# Fitting a helical minibinder to a DUF951 protein

The site on this DUF951 domain-containing protein from a Chloroflexota bacterium posed a mixed chemical problem. Arginines and a lysine lay among hydrophobic side chains and exposed strand backbone, so a binder had to accommodate charge while covering nonpolar surface.

Target sequence: MPHESRKDRRRDLPKDRPKDREVVPFEVGDTVVLRKPHPCGSSEWKVYRIGADIGLLCSGCRRRVMLERPIVQRRMKSRTPVKS

Starting binder, 87 residues: PIRYSEADKRRIVRRVQRDFGREFPPEEQRNRIRIMERAEEYGLTPDEAINVIHDFYLLQDDYEERGLDVDEEIDRMARRWERAANQ

Structure prediction before any mutation:
């Protein structure tokens, strides 16, 4: 919860934490697959900008879009980190 | 602020038709017009207006699922591109 400004390391014991709820650590160069294909036929995007908005470059046609981070997380099917 | 010429508007429409096809439902056509109008008001280039149209294509289902006001979201998209251009 964002209510606390203190460090969160006070909870060492496993509790009722959902394992599927992760913050996505986008990095420049990551490949993101979105649920909706781009009109060029590609669904693959390369992350070129990180911040409040995520800049995505279409791998098929190089069109640029800028989507808010929560929307990318809701709309993506997968992410392949640039480091593997 | 520089207004789009009729040639600029036709160029945007032609590129969008090339990218998305020539036939749109009437609601999509209205939204494209609104996007072009907002992009022009914020001083975006024709290519940036095309970028906003691509943003909208990817985001519209999310707006609909959440019951958001499409006109407000189009305005926000255009402003994001304006701010990015001024950084």
């Amino acid at each position: 919860m964002p209510h606390e400004s203190r460090k969160d390391r006070r909870r060492d014991l496993p509790k009722d934490r959902p394992k599927d709820r992760e913050v996505v650590p986008f990095e420049v160069g990551d490949t993101v697959v979105l649920r909706k294909p781009h009109p060029c036929g590609s669904s693959e995007w390369k992350v070129y900008r990180i911040g409040a908005d995520i800049g995505l470059l279409c791998s098929g046609c190089r069109r640029r879009v800028m989507l808010e981070r929560p929307i990318v997380q809701r709309r993506m099917k997968s992410r392949t980190p640039v480091k593997s | 602020p520089i207004r789009y010429s009729e040639a600029d508007k036709r160029r945007i429409v032609r590129r969008v038709q090339r990218d998305f096809g020539r036939e749109f439902p009437p609601e999509e056509q209205r939204n494209r017009i609104r996007i072009m109008e907002r992009a022009e008001e914020y001083g975006l280039t024709p290519d940036e207006a095309i970028n906003v149209i691509h943003d909208f294509y990817l985001l519209q289902d999310d707006y609909e699922e959440r019951g958001l006001d499409v006109d407000e979201e189009i305005d926000r998209m255009a402003r994001r591109w304006e701010r990015a251009a001024n950084q």

All structures and binding effects were computed, and none was measured experimentally. Each trial mutated the parent sequence, meaning the best design up to that point, and was compared with it. Mutations always refer to the binder.

## Helix 1, target Arg63 and the Pro39 loop

Trial 1 combined p.Arg15Gln and p.Asp19Glu in helix 1. Arg15 had sat near the like charge of target Arg63, while Asp19 only grazed that residue and Pro39. The variant was predicted to bind more strongly and became the parent sequence. Gln15 scarcely met Arg63, but Glu19 formed a salt bridge with it. Less repulsion and a longer acid could each have helped.

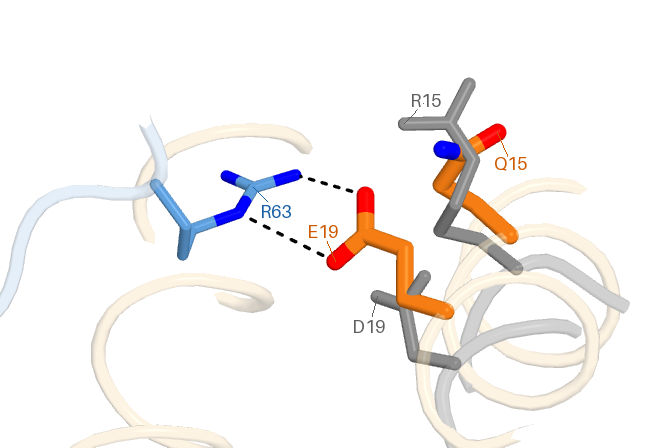
Mutations p.Arg15Gln and p.Asp19Glu beside target Arg63, with old side chains gray, new ones orange and target residues blue. Each close-up shows one of several predicted models, with close polar atoms joined by dashes; the text counts only contacts that most of the models share.

Trial 2 paired p.Phe20Tyr with p.Arg76Met. Phe20 had rested on target Pro39, and Arg76, in helix 4, had formed a salt bridge with target Glu68. The modelled interface was far worse. Tyr20 stayed on Pro39, but Met76 gave up the salt bridge, and binder Asn51 lost its hydrogen bond to target Arg63. Either mutation could have been responsible.

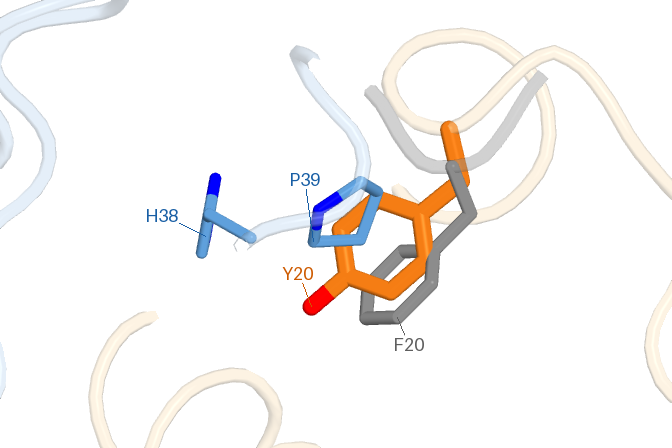
Mutation p.Phe20Tyr with target His38 and Pro39.

Trial 3 introduced p.Glu19Val and p.Asp61Pro, replacing acids that bridged to target Arg63 and Lys36, respectively. The pair appeared highly detrimental to predicted binding. Both bridges disappeared, although Pro61 still lay against Lys36. Proline, lacking a backbone NH, may also have strained helix 3.

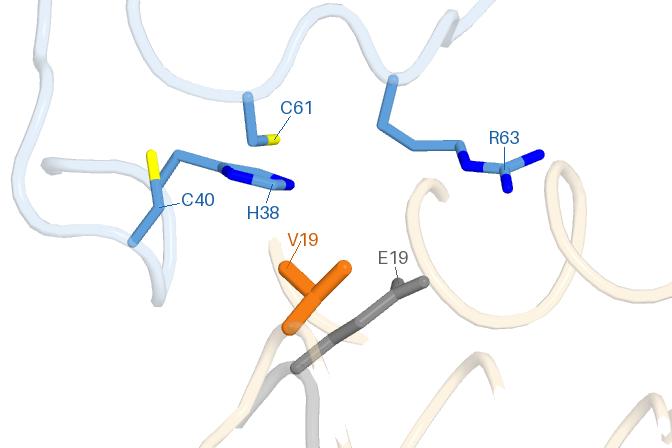
Mutation p.Glu19Val with target His38, Cys40, Cys61 and Arg63.

## Around target Met66 and the neighbouring helix

Trial 4 tested p.Asn51Gln and p.Arg80Lys. Asn51, in helix 3, had hydrogen-bonded to target Arg63. Arg80, in helix 4, had touched target Asp53, bonded to the Met66 backbone and paired with Glu68. The variant was predicted to be a much weaker binder. Gln51 kept its bond and added one to the target Arg64 backbone, but Lys80 lost Glu68, and binder Ile50 and Trp81 lost packing. Retaining polarity and charge apparently did not preserve the fit.

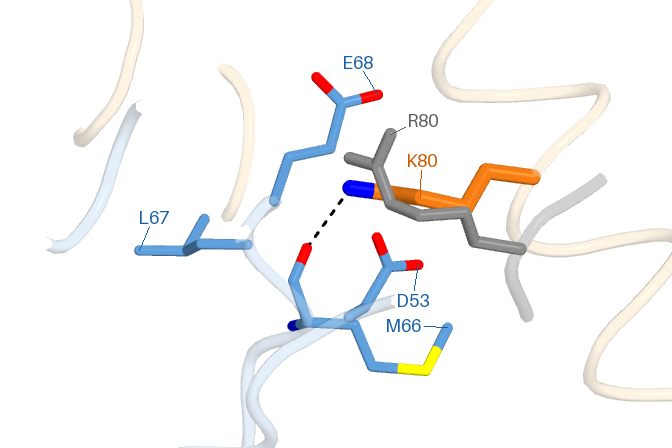
Mutation p.Arg80Lys with target Asp53, Met66, Leu67 and Glu68.

Trial 5 changed the same arginine alone, through p.Arg80Leu. The computed interface was worse than that of the parent sequence. Leu80 lay against target Asp53 and Met66 without either polar bond, and a new bridge from binder Arg66 to target Glu68 did not compensate. With the lysine result, this suggested that arginine's reach and branched, charged tip suited the position.

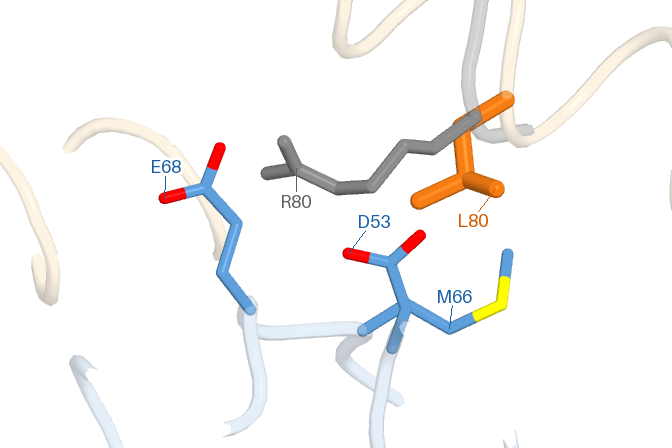
Mutation p.Arg80Leu with target Asp53, Met66 and Glu68.

Trial 6 made p.Asp55Ser in helix 3, where the aspartate had pressed against target Val65 and Leu67 and bonded to the Met66 backbone. The mutation appeared beneficial to predicted binding and was carried forward. Ser55 kept the hydrogen bond, and binder Asn51 gained packing on target Arg64. A small hydroxyl probably supplied the bond without the cost of burying a charge beside hydrophobic residues.

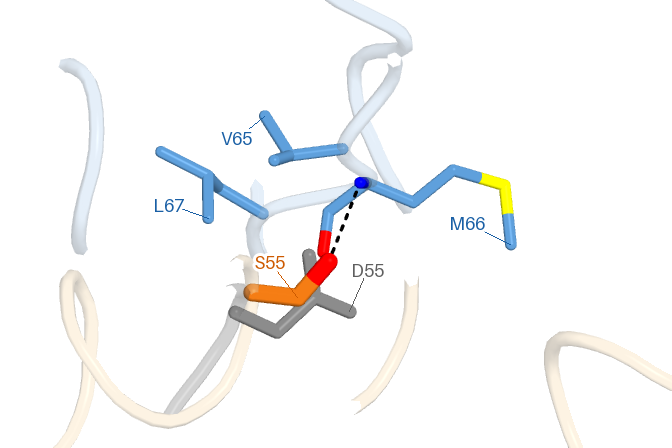
Mutation p.Asp55Ser with target Val65, Met66 and Leu67.

Trial 7 combined p.Asp47Pro and p.Glu65Met in helix 3, where the acids had paired with target Arg63 and Arg75, respectively. The variant was expected to bind far more weakly. Pro47 hardly reached Arg63, Met65 found no stable partner, and binder Asp62 also lost its bridge to Arg75. Poorer charge pairing was a plausible cause.

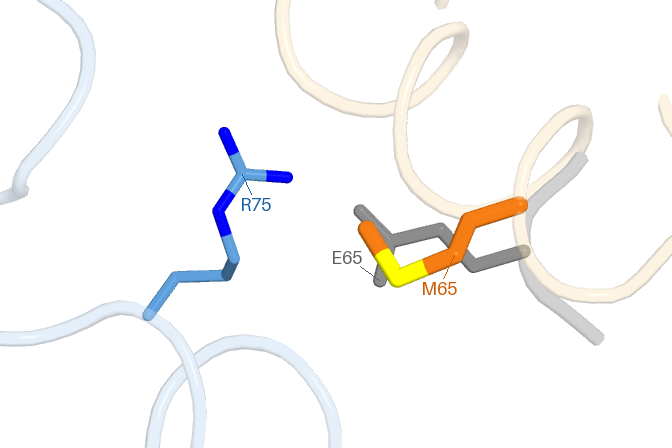
Mutation p.Glu65Met with target Arg75.

Trial 8 examined p.Tyr63Phe, at a helix 3 residue that leaned on target Ile71. The predicted interface was about as good as before, and the parent sequence stayed. Phe63 only brushed Ile71, suggesting that neither the hydroxyl nor close packing here contributed much.

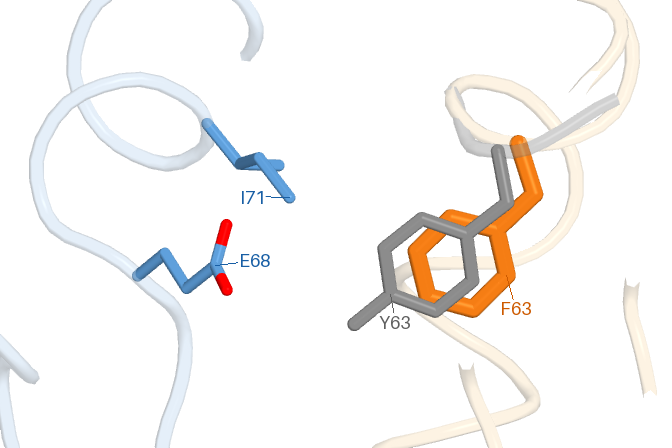
Mutation p.Tyr63Phe with target Glu68 and Ile71.

Trial 9 joined p.Phe20Ile to p.Ser55Asp, altering the ring on target Pro39 and the serine bonded to the target Met66 backbone. Together they appeared very damaging to modelled binding. Both contacts survived, but binder Glu65 lost its bridge to target Arg75. The returning charge beside target Val65 probably hurt, consistent with trial 6, and losing the ring may have added to it.

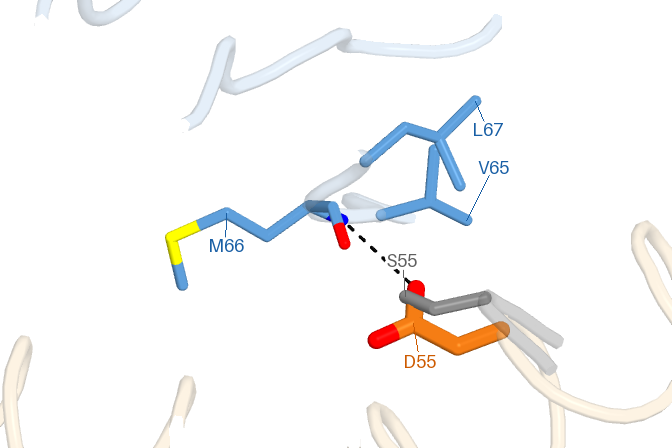
Mutation p.Ser55Asp with target Val65, Met66 and Leu67.

## The target Arg63 strand and its flanks

Trial 10 made p.Asn51Val, replacing an amide that bonded to target Arg63 and lay against Arg64. The variant was predicted to bind much more weakly. Val51 touched target Val65 instead, while binder Asp47 and Ile50 lost their hold on Arg63, and Trp81 its packing on Arg64. Asparagine seemed to organize this patch in a way that even glutamine, in trial 4, may not have matched.

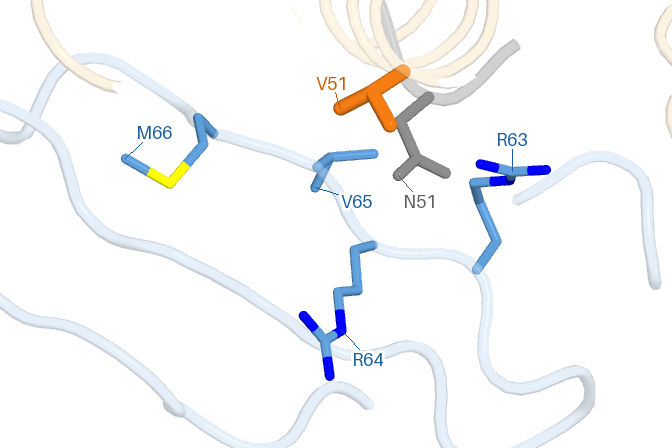
Mutation p.Asn51Val with target Arg63, Arg64, Val65 and Met66.

Trial 11 paired p.Asp47Phe with p.Gln87Phe. Asp47 had bridged to target Arg63, and the terminal Gln87 had hydrogen-bonded to target Arg49. The computed interface was worse. Each ring merely skimmed its arginine, so polar bonds had apparently been exchanged for little packing.

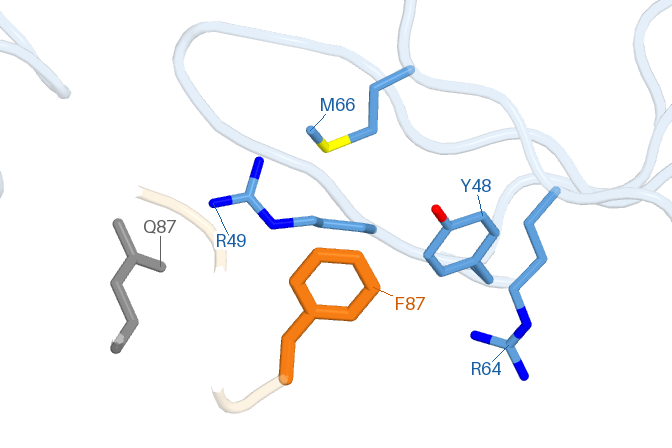
Mutation p.Gln87Phe with target Tyr48, Arg49, Arg64 and Met66, the old binder laid onto the new pose.

Trial 12 tested p.Asn51Ala and p.Tyr57Phe. Asn51 had engaged target Arg63 and Arg64, while Tyr57, in helix 3, had covered target Lys36 and Pro39 and bonded to Lys36 through its own backbone. The pair appeared detrimental to predicted binding. Phe57 kept those contacts, whereas Ala51 lost the hydrogen bond, making it the likelier, though unproven, cause.

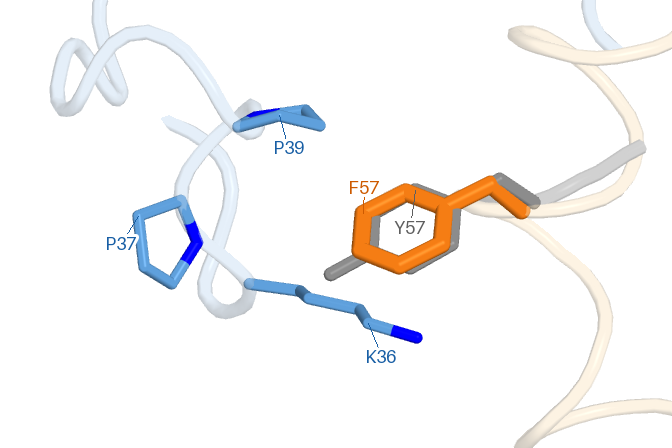
Mutation p.Tyr57Phe with target Lys36, Pro37 and Pro39.

Trial 13 combined p.Phe20His and p.Glu73Ile. Phe20 had sat on target Pro39, and Glu73, in helix 4, near the like charge of target Glu68. The variant was predicted to be a far weaker binder. His20 remained on Pro39, Ile73 made no lasting contact, and binder Glu65 lost its bridge to target Arg75. Any relief of repulsion was outweighed, perhaps by the more polar ring.

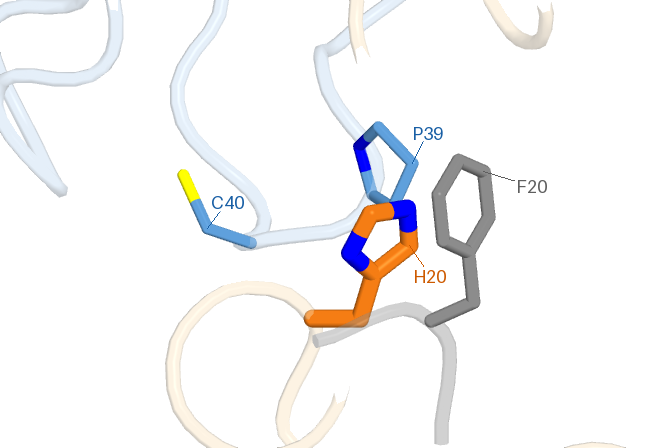
Mutation p.Phe20His with target Pro39 and Cys40.

Trial 14 introduced p.Ile50Asp and p.Tyr57Trp in helix 3. Ile50 had rested against target Arg63, and Tyr57 against target Lys36 and Pro39. The modelled interface was much worse. Trp57 retained its contacts and Asp50 bridged to Arg63, but binder Asp47 and Asn51 lost their bonds to that arginine, and His54 its bond to target His38. The extra acid or the larger ring may have displaced the existing network.

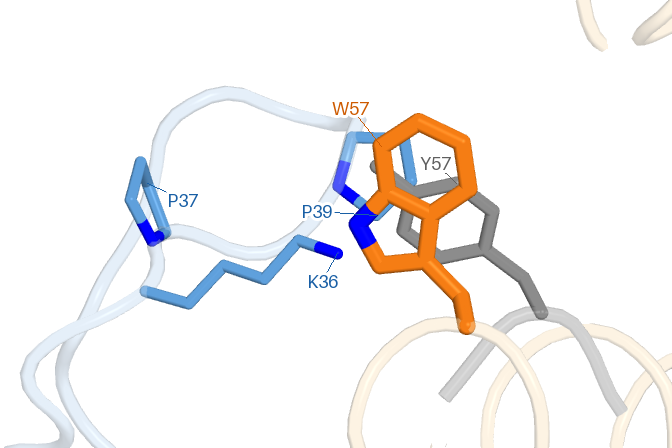
Mutation p.Tyr57Trp with target Lys36, Pro37 and Pro39.

## Along helix 3 and the Pro39 contact

Trial 15 paired p.Asp47Glu with p.Leu59Ala. Asp47 had bridged to target Arg63, and Leu59 had touched target Leu67 and Ile71. The pair appeared beneficial to predicted binding and entered the parent sequence. Glu47 kept the bridge, while Ala59 contacted only Ile71. Longer reach or reduced crowding might have helped, but the contacts did not explain the gain.

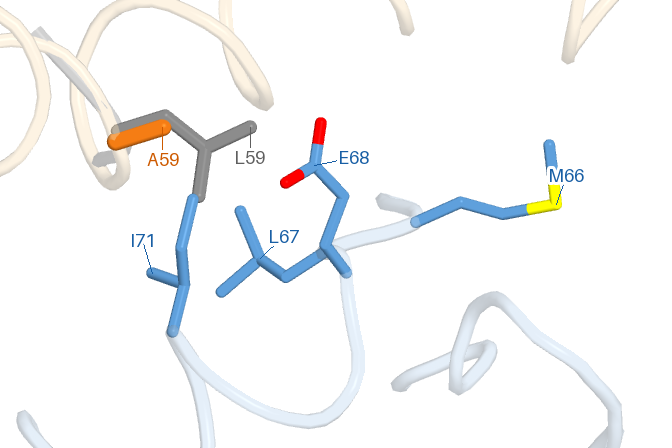
Mutation p.Leu59Ala with target Met66, Leu67, Glu68 and Ile71.

Trial 16 applied p.Phe20Tyr alone to the ring on target Pro39. The variant was predicted to bind more weakly. Tyr20 still covered Pro39, and the bridge to target Arg75 passed from binder Asp62 to Asp61. The contacts gave no clear cause, though all replacements tried here fitted a preference for a nonpolar aromatic ring.

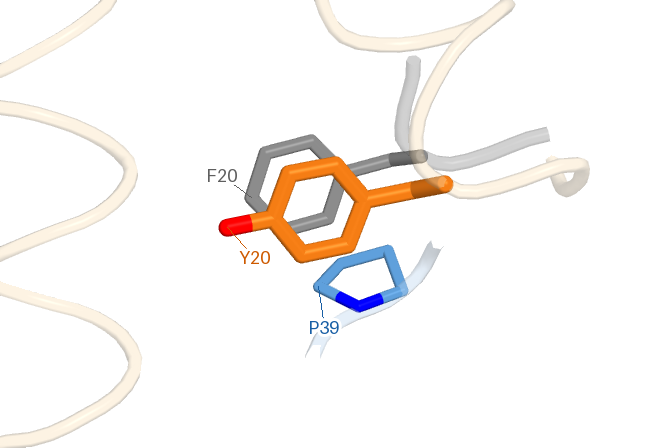
Mutation p.Phe20Tyr with target Pro39.

Trial 17 made p.Asp61Gln, removing the acid paired with target Lys36. The computed interface was roughly equal, and the parent sequence stayed. Gln61 hydrogen-bonded to target Arg75, which lost its bridge to binder Asp62. The Lys36 bridge therefore seemed replaceable, pointing to the proline or the loss of Glu19 as the trouble in trial 3.

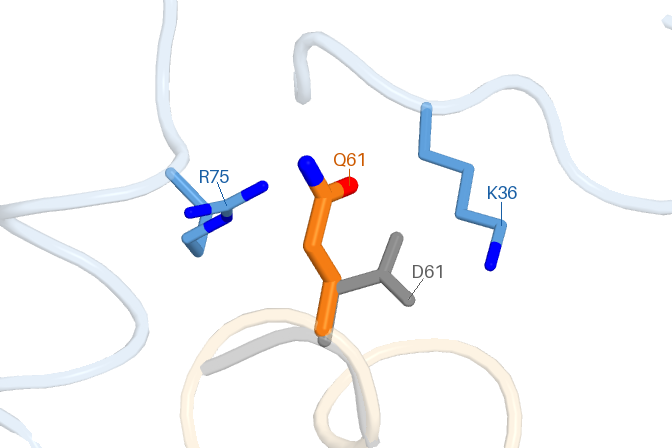
Mutation p.Asp61Gln with target Lys36 and Arg75.

## What the target asked of a binder

The best design came from trial 15 and carried p.Arg15Gln, p.Asp19Glu, p.Asp47Glu, p.Asp55Ser and p.Leu59Ala. It was predicted to bind far better than the start, with a confidently modelled interface.

Final binder: PIRYSEADKRRIVRQVQREFGREFPPEEQRNRIRIMERAEEYGLTPEEAINVIHSFYLAQDDYEERGLDVDEEIDRMARRWERAANQ

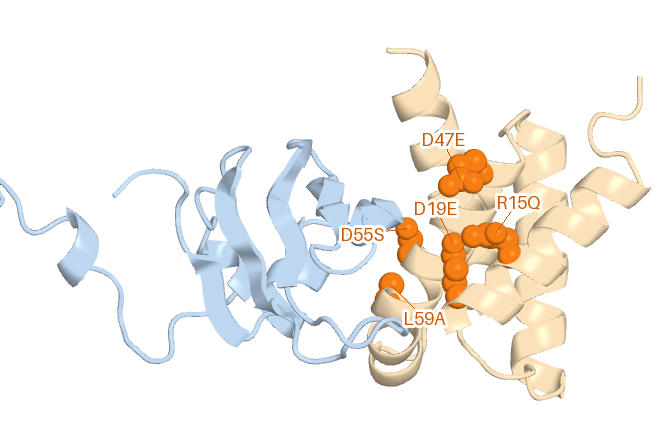
The final complex, with the target pale blue, the binder pale orange and side chains differing from the start as orange spheres.

The predictions favored surrounding target Arg63 with acids at binder positions 19 and 47, a short amide at 51, and packing from Ile50 and His54. They also favored phenylalanine at 20 against target Pro39, a small neutral hydroxyl at 55 facing the target Met66 backbone, and arginine at 80 between target Asp53 and Glu68. The single mutations at 20, 51, 55 and 80 gave the clearest evidence.

Binder Tyr57, Leu58 and Trp81 supplied further packing, and acids at 62 and 65 met the arginines of the target helix. Position 59 accepted alanine, and 61 and 63 tolerated conservative changes. The predictions argued against charge at 55 and hydrophobic replacements at 51 or 80. Less certainly, since these came in pairs, they disfavored prolines in helix 3 and an additional acid at 50.